The target was an addiction module antitoxin from Chloroflexota, possibly a single domain of it.

Target sequence: MYKLTFIPEVENDLKPLDISIRKRILGKVQWLSNHAHELPHEPLSGQWAGTYKLRVGDYRIVYDINHKQKTLIVYAIGHHREIYK

Starting nanobody, numbered sequentially along the chain: QVQLVESGGGLVQAGGSLRLSCAASGRTRRIGYMGWFRQAQGKEREFVATIRRYEDNTYYTNSVKGRFTISRDDATNTVYLQMNSLKPEDTAIYYCAALKGYHNEDYTSPGSYDYWGQGTQVTVSS

In silico complex, binder last:
Amino acid sequence: MYKLTFIPEVENDLKPLDISIRKRILGKVQWLSNHAHELPHEPLSGQWAGTYKLRVGDYRIVYDINHKQKTLIVYAIGHHREIYK
Amino acid sequence: QVQLVESGGGLVQAGGSLRLSCAASGRTRRIGYMGWFRQAQGKEREFVATIRRYEDNTYYTNSVKGRFTISRDDATNTVYLQMNSLKPEDTAIYYCAALKGYHNEDYTSPGSYDYWGQGTQVTVSS
Repeated sequence: MYKLTFIPEVENDLKPLDISIRKRILGKVQWLSNHAHELPHEPLSGQWAGTYKLRVGDYRIVYDINHKQKTLIVYAIGHHREIYK
Repeated sequence: QVQLVESGGGLVQAGGSLRLSCAASGRTRRIGYMGWFRQAQGKEREFVATIRRYEDNTYYTNSVKGRFTISRDDATNTVYLQMNSLKPEDTAIYYCAALKGYHNEDYTSPGSYDYWGQGTQVTVSS
């Protein structure tokens, strides 16, 4: 089980989302942290190279993972059309 | 795509104080450490201090402990270096630096840092 951390800017990412989408995203991120050691993580390229994405409907969660320290850090949450800008 | 802008350097008498500032702009979300290095004439760039973002973890080189204090304002993405009891040996160009990631263990090495400011001169006269 990995320690889940959100950087503070993610609160502003979540604030405009309606409650049902927010709950789905947070639930999926918790699931990700619980299974992090066994999952194939989907890498990003470009400005986000070295990080990964998790998909929830039209939304994406950008995160990093450290297997030695067993930590997962969420850097950004947003609509797939906006988040990589 | 992170820009670092230093300010606050200058000329000061030994025993005096200066406060350096470094503002980060651009895509700062991945920045896990921000800190200061310095380079005296004819010497290699050396670690001074760094702070891990969103945490109270501060790190200093031994020669500045007790005299320098690093702090951070998360709302403005700005770090500060309060330099007290300055000595002529502190004379150098001071560079702000930013390191991507929150898991990096090599935060005292200049080679680990991804972004650098232009530098600000600090001169301490006797």

Nothing was measured in the lab: every structure and outcome here was a computed prediction.

The first step made four edits to the binder: arginine 27 to aspartate and arginine 29 to tyrosine in CDR1, tyrosine 54 to asparagine in CDR2, and glycine 101 to phenylalanine in CDR3. Arg27 had hydrogen-bonded to target Gln47. Arg29 had lain against target Ile7 and Glu9, with a salt bridge to Asp13 and a hydrogen bond to the Tyr75 backbone. Tyr54 had rested on target Ile7 and Pro8, and Gly101 had grazed Tyr75. Together, the edits were predicted to impair binding severely. The variant could not be placed reliably on the target, and no single edit could be blamed. The starting design remained the current lead.

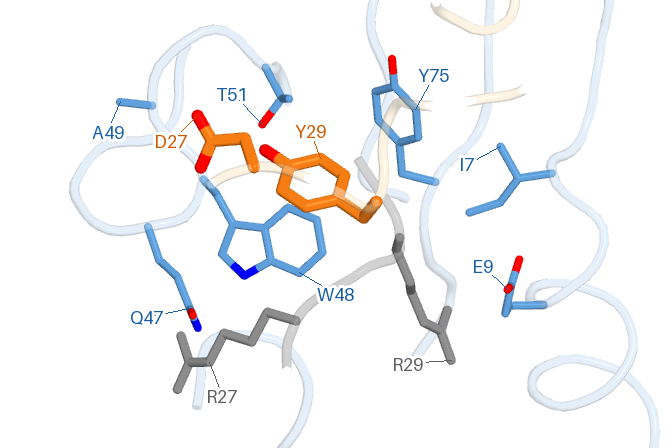
Arginine 29 to tyrosine and arginine 27 to aspartate, with old side chains gray, new ones orange, and target residues including Ile7, Gln47 and Tyr75 blue. In every panel, a dashed line is a polar contact in that particular model; a bond that most other predictions lack is treated as absent in the text.

Step two changed only arginine 29 to valine, replacing the side chain that reached target Asp13 and the Tyr75 backbone. The edit badly compromised predicted affinity and was dropped. No dependable bound structure emerged, plausibly because short, uncharged valine could supply neither polar bond.

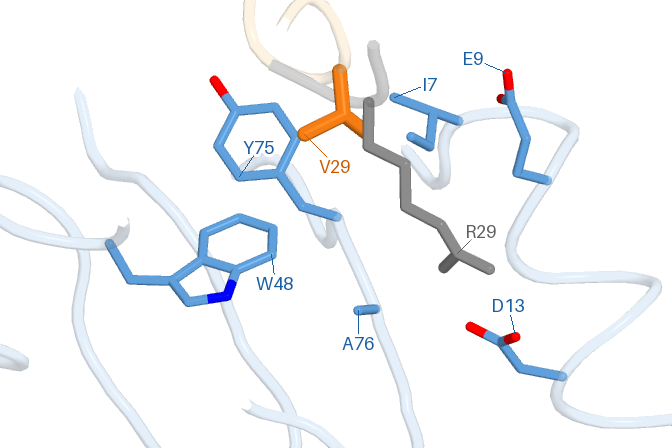
Arginine 29 to valine, near target Ile7, Asp13 and Tyr75.

Step three changed histidine 103 to phenylalanine in CDR3. The histidine had touched target Asn66 and hydrogen-bonded to Thr71. As modelled, the edit made the binder stickier toward the target, and this variant became the current lead. Phe103 spread across target Asp64, Ile65, Asn66, Thr71 and Ile73. Covering these strand residues with a larger, nonpolar ring apparently outweighed the lost hydrogen bond.

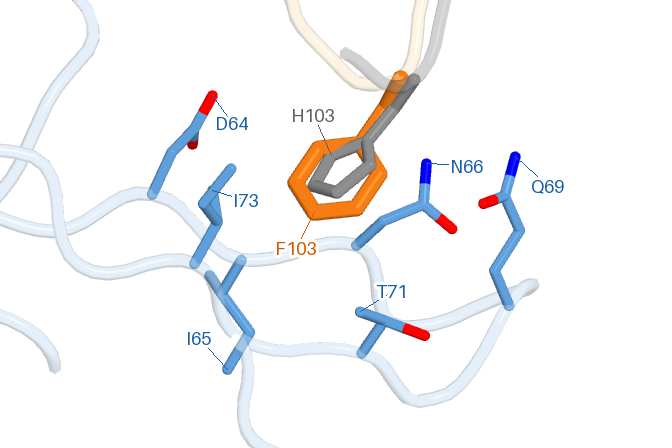
Histidine 103 to phenylalanine, near target Asn66, Thr71 and Ile73.

Step four changed phenylalanine 103 to glutamine, replacing the ring that covered those target strands. Computed affinity turned out lower, so Phe103 stayed. Gln103 touched only target Asn66, suggesting that a flexible, polar side chain was a poor substitute for a broad hydrophobic face.

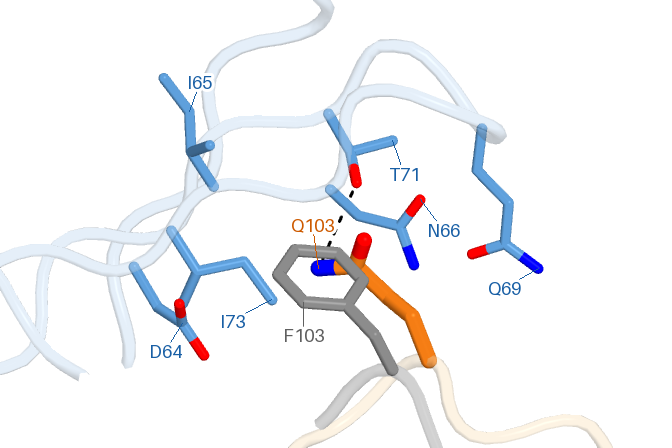
Phenylalanine 103 to glutamine, near target Ile65, Asn66 and Ile73.

Step five changed tyrosine 102 to proline in CDR3, where the tyrosine had leaned on target Ile73. Had the binder taken on this edit, the expected result would have been little change in binding, and the current lead stood. Pro102 still met Ile73, although binder Tyr54 lost its contacts with target Pro8 and Glu9. A small nonpolar ring seemed enough to cover the isoleucine.

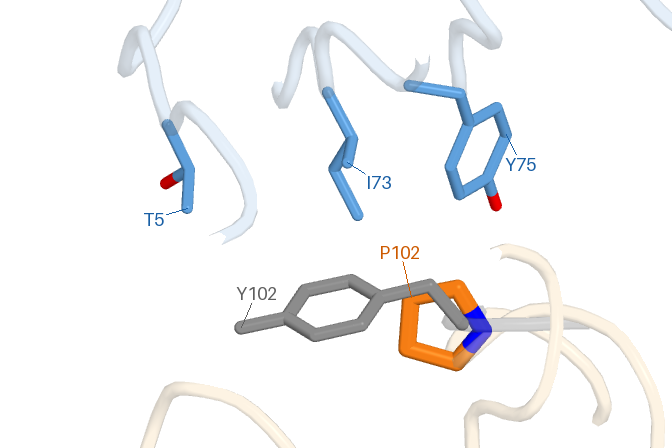
Tyrosine 102 to proline, near target Thr5, Ile73 and Tyr75.

Step six changed arginine 29 to lysine. In the current lead, the arginine lay against target Ile7, Glu9 and Trp48 while bonding to Asp13 and the Tyr75 backbone. The edit greatly weakened predicted affinity and was set aside. Lys29 retained only the Ile7 contact, while binder Tyr54 gained target Thr5 and lost its hydrogen bond to Glu9. Positive charge alone appeared insufficient: arginine's longer reach and flat guanidinium group, with several hydrogen-bond donors, probably let it hold both polar partners at once.

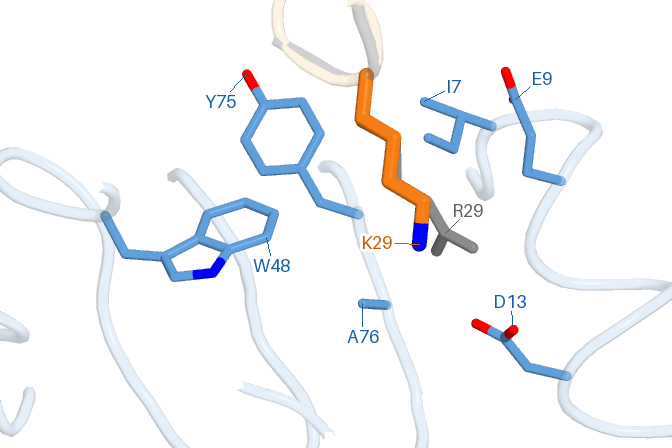
Arginine 29 to lysine, near target Ile7, Asp13, Trp48 and Tyr75.

Step seven changed tyrosine 54 to serine. The tyrosine had rested on target Ile7 and Pro8 and hydrogen-bonded to Glu9, around the start of a helix. The edit was predicted to make little difference to binding and was not kept. Ser54 only brushed target Thr5, but binder Asp74 now met target Pro8, and binder Phe103 touched target Gln69 and bonded to it through its own backbone. Those gains may have offset the missing ring.

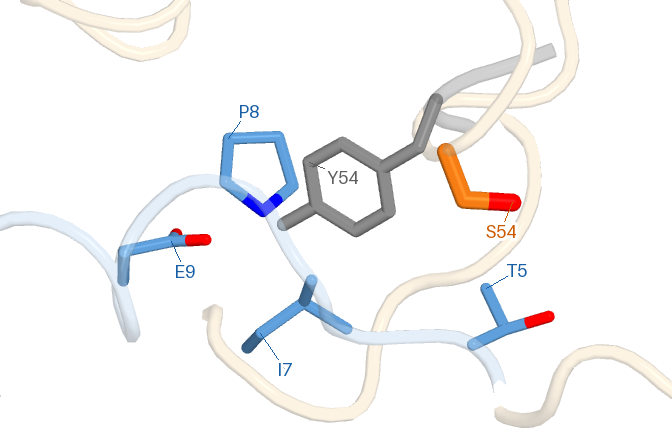
Tyrosine 54 to serine, near target Thr5, Ile7, Pro8 and Glu9.

Step eight combined arginine 29 to asparagine, arginine 53 to histidine, phenylalanine 103 to histidine and glutamate 105 to glutamine. Arg29 had held target Asp13 and Tyr75, and Arg53 in CDR2 had formed a salt bridge with target Glu9. In CDR3, Phe103 had covered the target strands and Glu105 had hydrogen-bonded to target Gln69. The combination sharply reduced modelled affinity and was discarded. Its bound position was uncertain. Earlier single edits made the loss of Arg29 and Phe103 the likeliest causes, though the four effects were not separated.

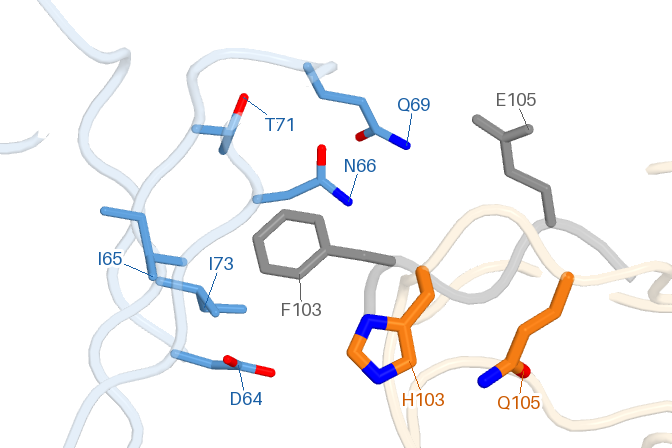
Phenylalanine 103 to histidine and glutamate 105 to glutamine, laid onto the earlier design's pose near target Asn66, Gln69 and Thr71.

Step nine changed asparagine 57 to serine, at a CDR2 position with no lasting target contact. In the prediction, the binder became about as sticky as before, and the current lead stood. Ser57 also stayed clear of the target, which probably explained the tolerance. Binder Tyr54 traded target Ile7, Pro8 and Glu9 for Thr5, again suggesting that its contacts could shift at little cost.

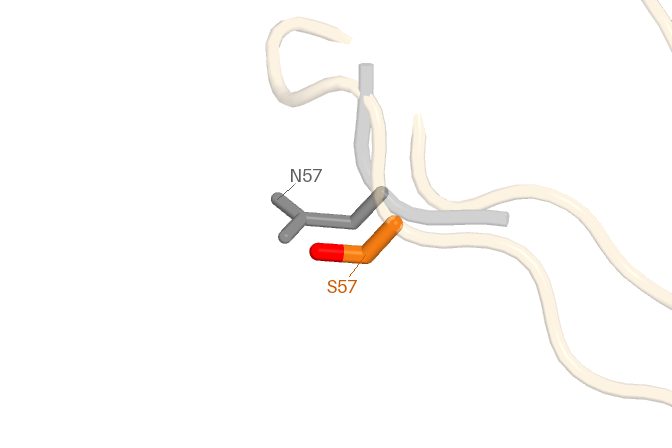
Asparagine 57 to serine, with no target residue close enough to draw.

Step ten changed arginine 29 to tyrosine on its own, at the site bordered by target Ile7, Asp13, Trp48 and Tyr75. Predicted affinity came out far lower, and Arg29 was retained. No trustworthy complex was obtained. Tyrosine offered a flat surface and a hydroxyl, but presumably could not reproduce arginine's combination of charge and bonding geometry.

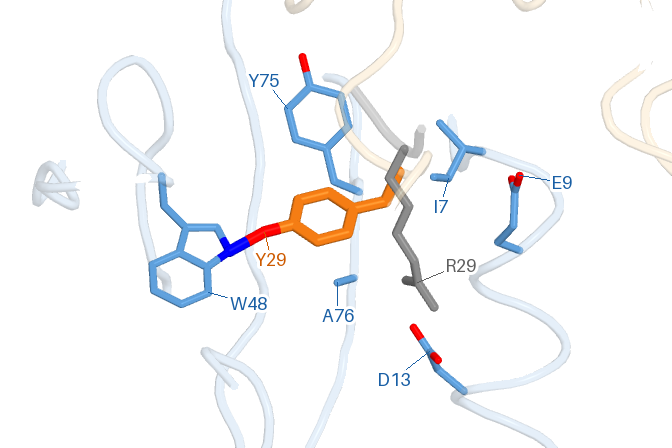
Arginine 29 to tyrosine, near target Asp13, Trp48 and Tyr75.

Step eleven changed arginine 30 to lysine in CDR1. The arginine had lain on target Trp48 and hydrogen-bonded to the backbone of Gln47 and Ala49 in the same loop. Taking on this edit gave a predicted improvement in binding, and the variant became the current lead, carrying Lys30 and Phe103. Lys30 preserved those contacts and also touched target Tyr75, to which the backbone of binder Tyr102 now hydrogen-bonded. The slimmer side chain may have let both binder loops settle more closely around Tyr75.

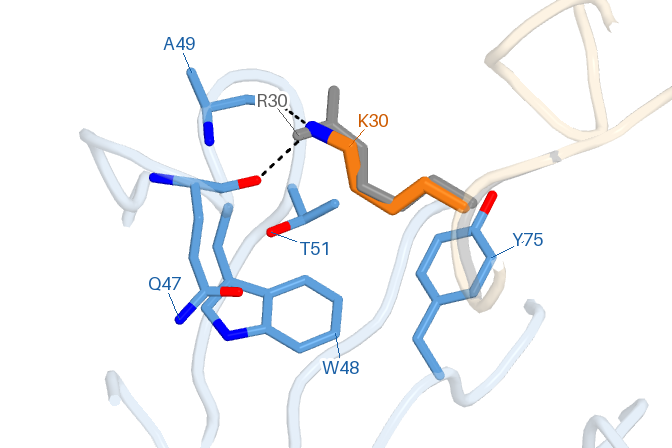
Arginine 30 to lysine, near target Gln47, Trp48, Ala49 and Tyr75.

Step twelve changed proline 110 to arginine, at a CDR3 position with no persistent target contact. The edit left computed affinity about as it was and was not adopted at this step. Arg110 found no steady partner either, so its charge probably had little to act on.

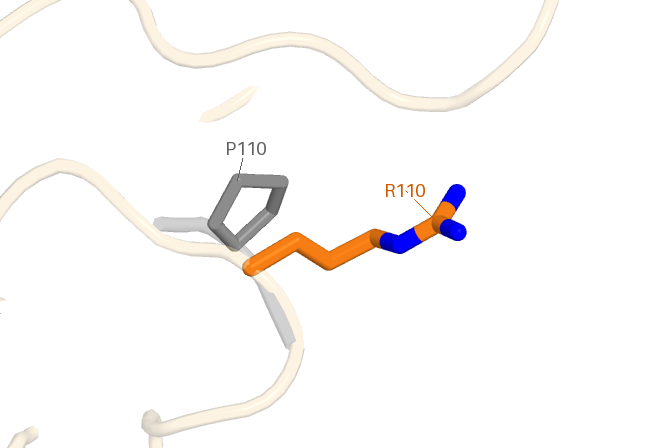
Proline 110 to arginine, with no target residue near enough to show.

Step thirteen changed tyrosine 102 to arginine. The tyrosine had rested on target Ile73, with its backbone bonded to target Tyr75. The edit was predicted to impair binding greatly and was dropped. The variant had no reliable placement. Since proline had been tolerated in an earlier lead, the likelier problem was putting a long, charged side chain against a hydrophobic patch, rather than losing the aromatic ring.

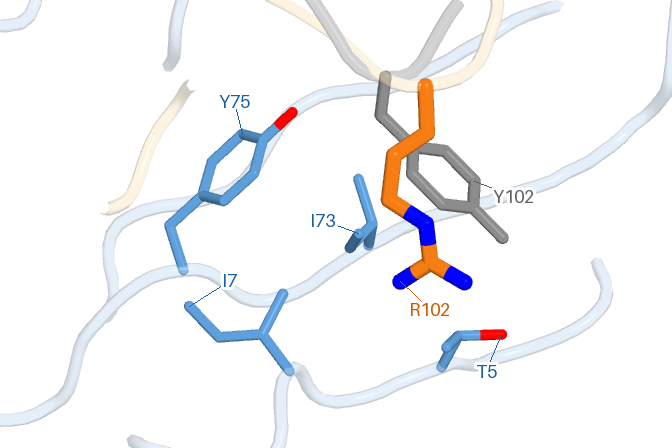
Tyrosine 102 to arginine, near target Ile7, Ile73 and Tyr75.

Step fourteen changed arginine 29 to methionine. Here the arginine had touched target Ile7, Trp48 and Ala76 while bonding to Asp13 and the Tyr75 backbone. The edit severely compromised modelled affinity, and the current lead stood. No clear binding arrangement emerged. Methionine was long and flexible but lacked charge and side-chain donors, which again pointed to the importance of arginine's polar bonds.

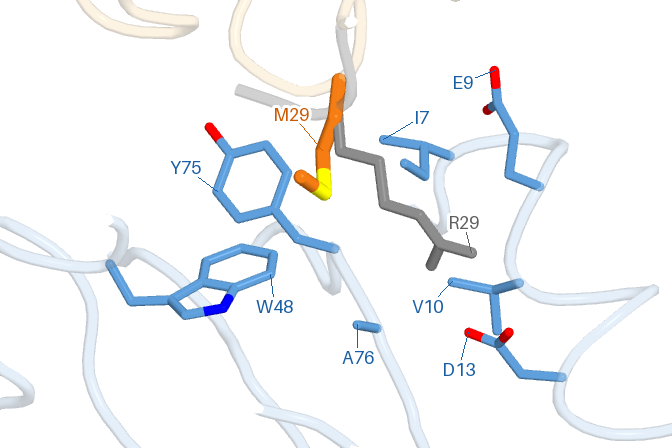
Arginine 29 to methionine, near target Ile7, Asp13, Trp48 and Ala76.

Step fifteen changed tyrosine 54 to histidine, replacing the ring that met target Ile7, Pro8 and Glu9. As modelled, this made the binder less sticky, so Tyr54 stayed. His54 lay against target Thr5, binder Asp74 reached target Pro8, and binder Tyr102 lost its backbone bond to target Tyr75. Serine had been tolerated in an earlier lead, so losing the tyrosine was not an obvious explanation. The broken bond at Tyr75 may have mattered more.

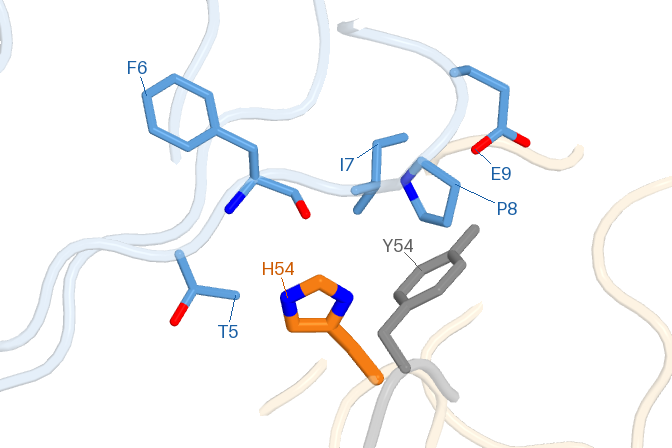
Tyrosine 54 to histidine, near target Thr5, Ile7, Pro8 and Glu9.

Step sixteen combined arginine 52 to lysine and arginine 53 to tyrosine in CDR2 with threonine 108 to tyrosine and proline 110 to arginine in CDR3. Arg52 had hydrogen-bonded to target Gln69 and Arg53 had paired with target Glu9, while the other two had no stable contacts. Predicted affinity turned out higher, and all four edits entered the current lead.

None of the new side chains steadily touched the target. Elsewhere, binder Lys30, Tyr54 and Tyr102 gained packing against target Thr51, Glu9 and Tyr75, respectively. Lys30 lost its bond to the target Gln47 backbone, and binder Glu55 lost a salt bridge to target Lys3. The benefit may have been indirect, but the contacts did not clearly explain it, and no single edit could be credited.

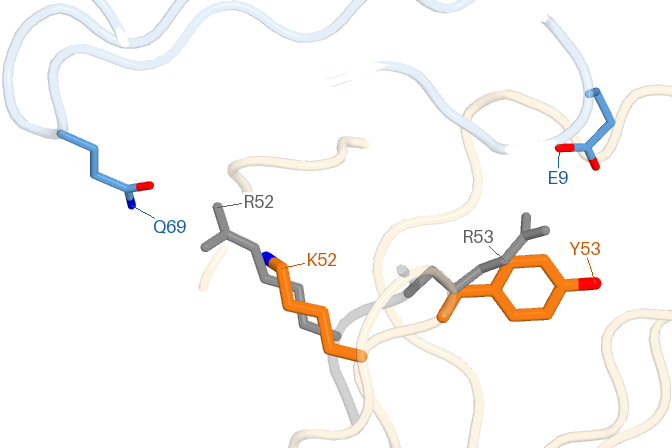
Arginine 53 to tyrosine and arginine 52 to lysine, with target Glu9 and Gln69.

Step seventeen combined lysine 30 to arginine, tyrosine 54 to aspartate, glycine 101 to serine and phenylalanine 103 to histidine. Lys30 had engaged target Trp48, Ala49, Thr51 and Tyr75, and Tyr54 had covered target Ile7 through Glu9. Gly101 had skimmed target Tyr75, and Phe103 had lain across the strands. Adopting these edits would have meant a large predicted loss of binding, so the current lead stood. The new contacts could not be assigned reliably. Reversing two earlier gains probably contributed, and Asp54 may have repelled target Glu9.

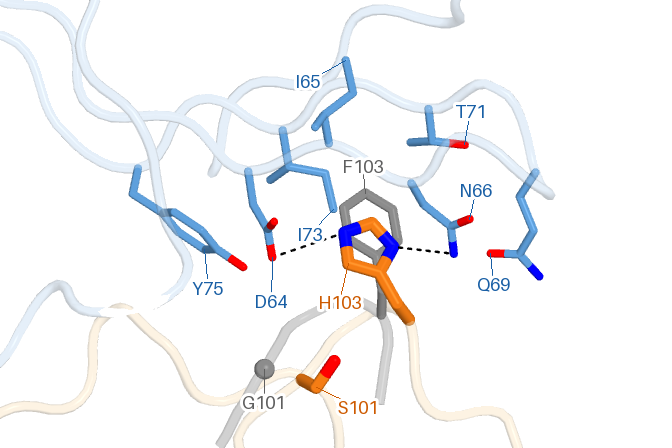
Phenylalanine 103 to histidine and glycine 101 to serine, near target Asn66, Ile73 and Tyr75.

Step eighteen combined tyrosine 54 to threonine, glycine 101 to alanine, tyrosine 102 to isoleucine and phenylalanine 103 to methionine. Tyr54 had met target Ile7 through Glu9, and Gly101 had lightly touched target Tyr75. Tyr102 had engaged target Ile73 and Tyr75, beside Phe103 on the strands. The set greatly weakened computed affinity and was not kept. No convincing complex emerged. Removing three aromatic rings together may have cost too much packing, though the individual effects remained unknown.

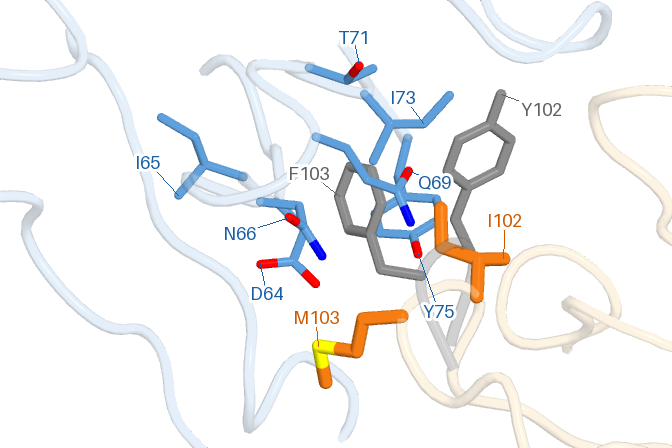
Phenylalanine 103 to methionine and tyrosine 102 to isoleucine, laid onto the earlier design's pose near target Asn66, Ile73 and Tyr75.

The best design overall came from step sixteen and was predicted to bind far better than the start. It differed by Lys30, Lys52, Tyr53, Phe103, Tyr108 and Arg110.

Final sequence: QVQLVESGGGLVQAGGSLRLSCAASGRTRKIGYMGWFRQAQGKEREFVATIKYYEDNTYYTNSVKGRFTISRDDATNTVYLQMNSLKPEDTAIYYCAALKGYFNEDYYSRGSYDYWGQGTQVTVSS

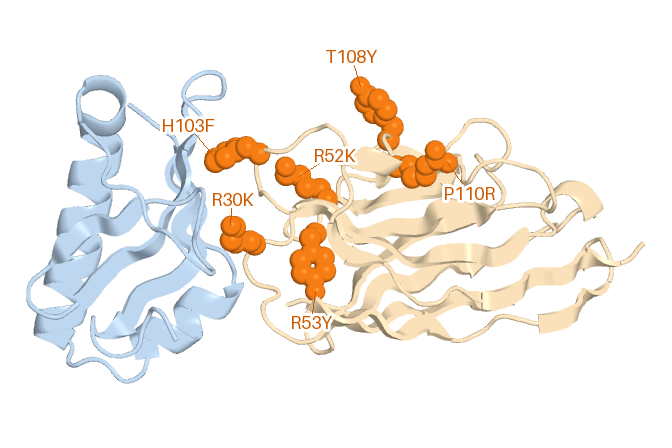
The whole final complex, with the target pale blue, the binder pale orange, and side chains that differ from the start as orange spheres.

Above all, the predictions favored arginine at binder position 29, linking target Asp13 to the Tyr75 backbone while lying against Ile7, Trp48 and Ala76. At position 30 they preferred lysine to arginine, against the target's Trp48 loop and Tyr75. At 103 they favored a hydrophobic aromatic ring across the target strands, and at 102 an uncharged side chain able to cover target Ile73. Binder Arg27 on target Gln47 and Tyr54 on target Ile7 through Glu9 completed the interface, although Arg27 was never edited alone and position 54 tolerated serine in an earlier lead. Single edits at positions 57 and 110, away from the target, changed little, and the salt bridge from binder Arg53 appeared dispensable in the combination tested.

The predictions argued against replacing binder Arg29, even with lysine, and against arginine at 102, histidine or glutamine at 103, and histidine at 54.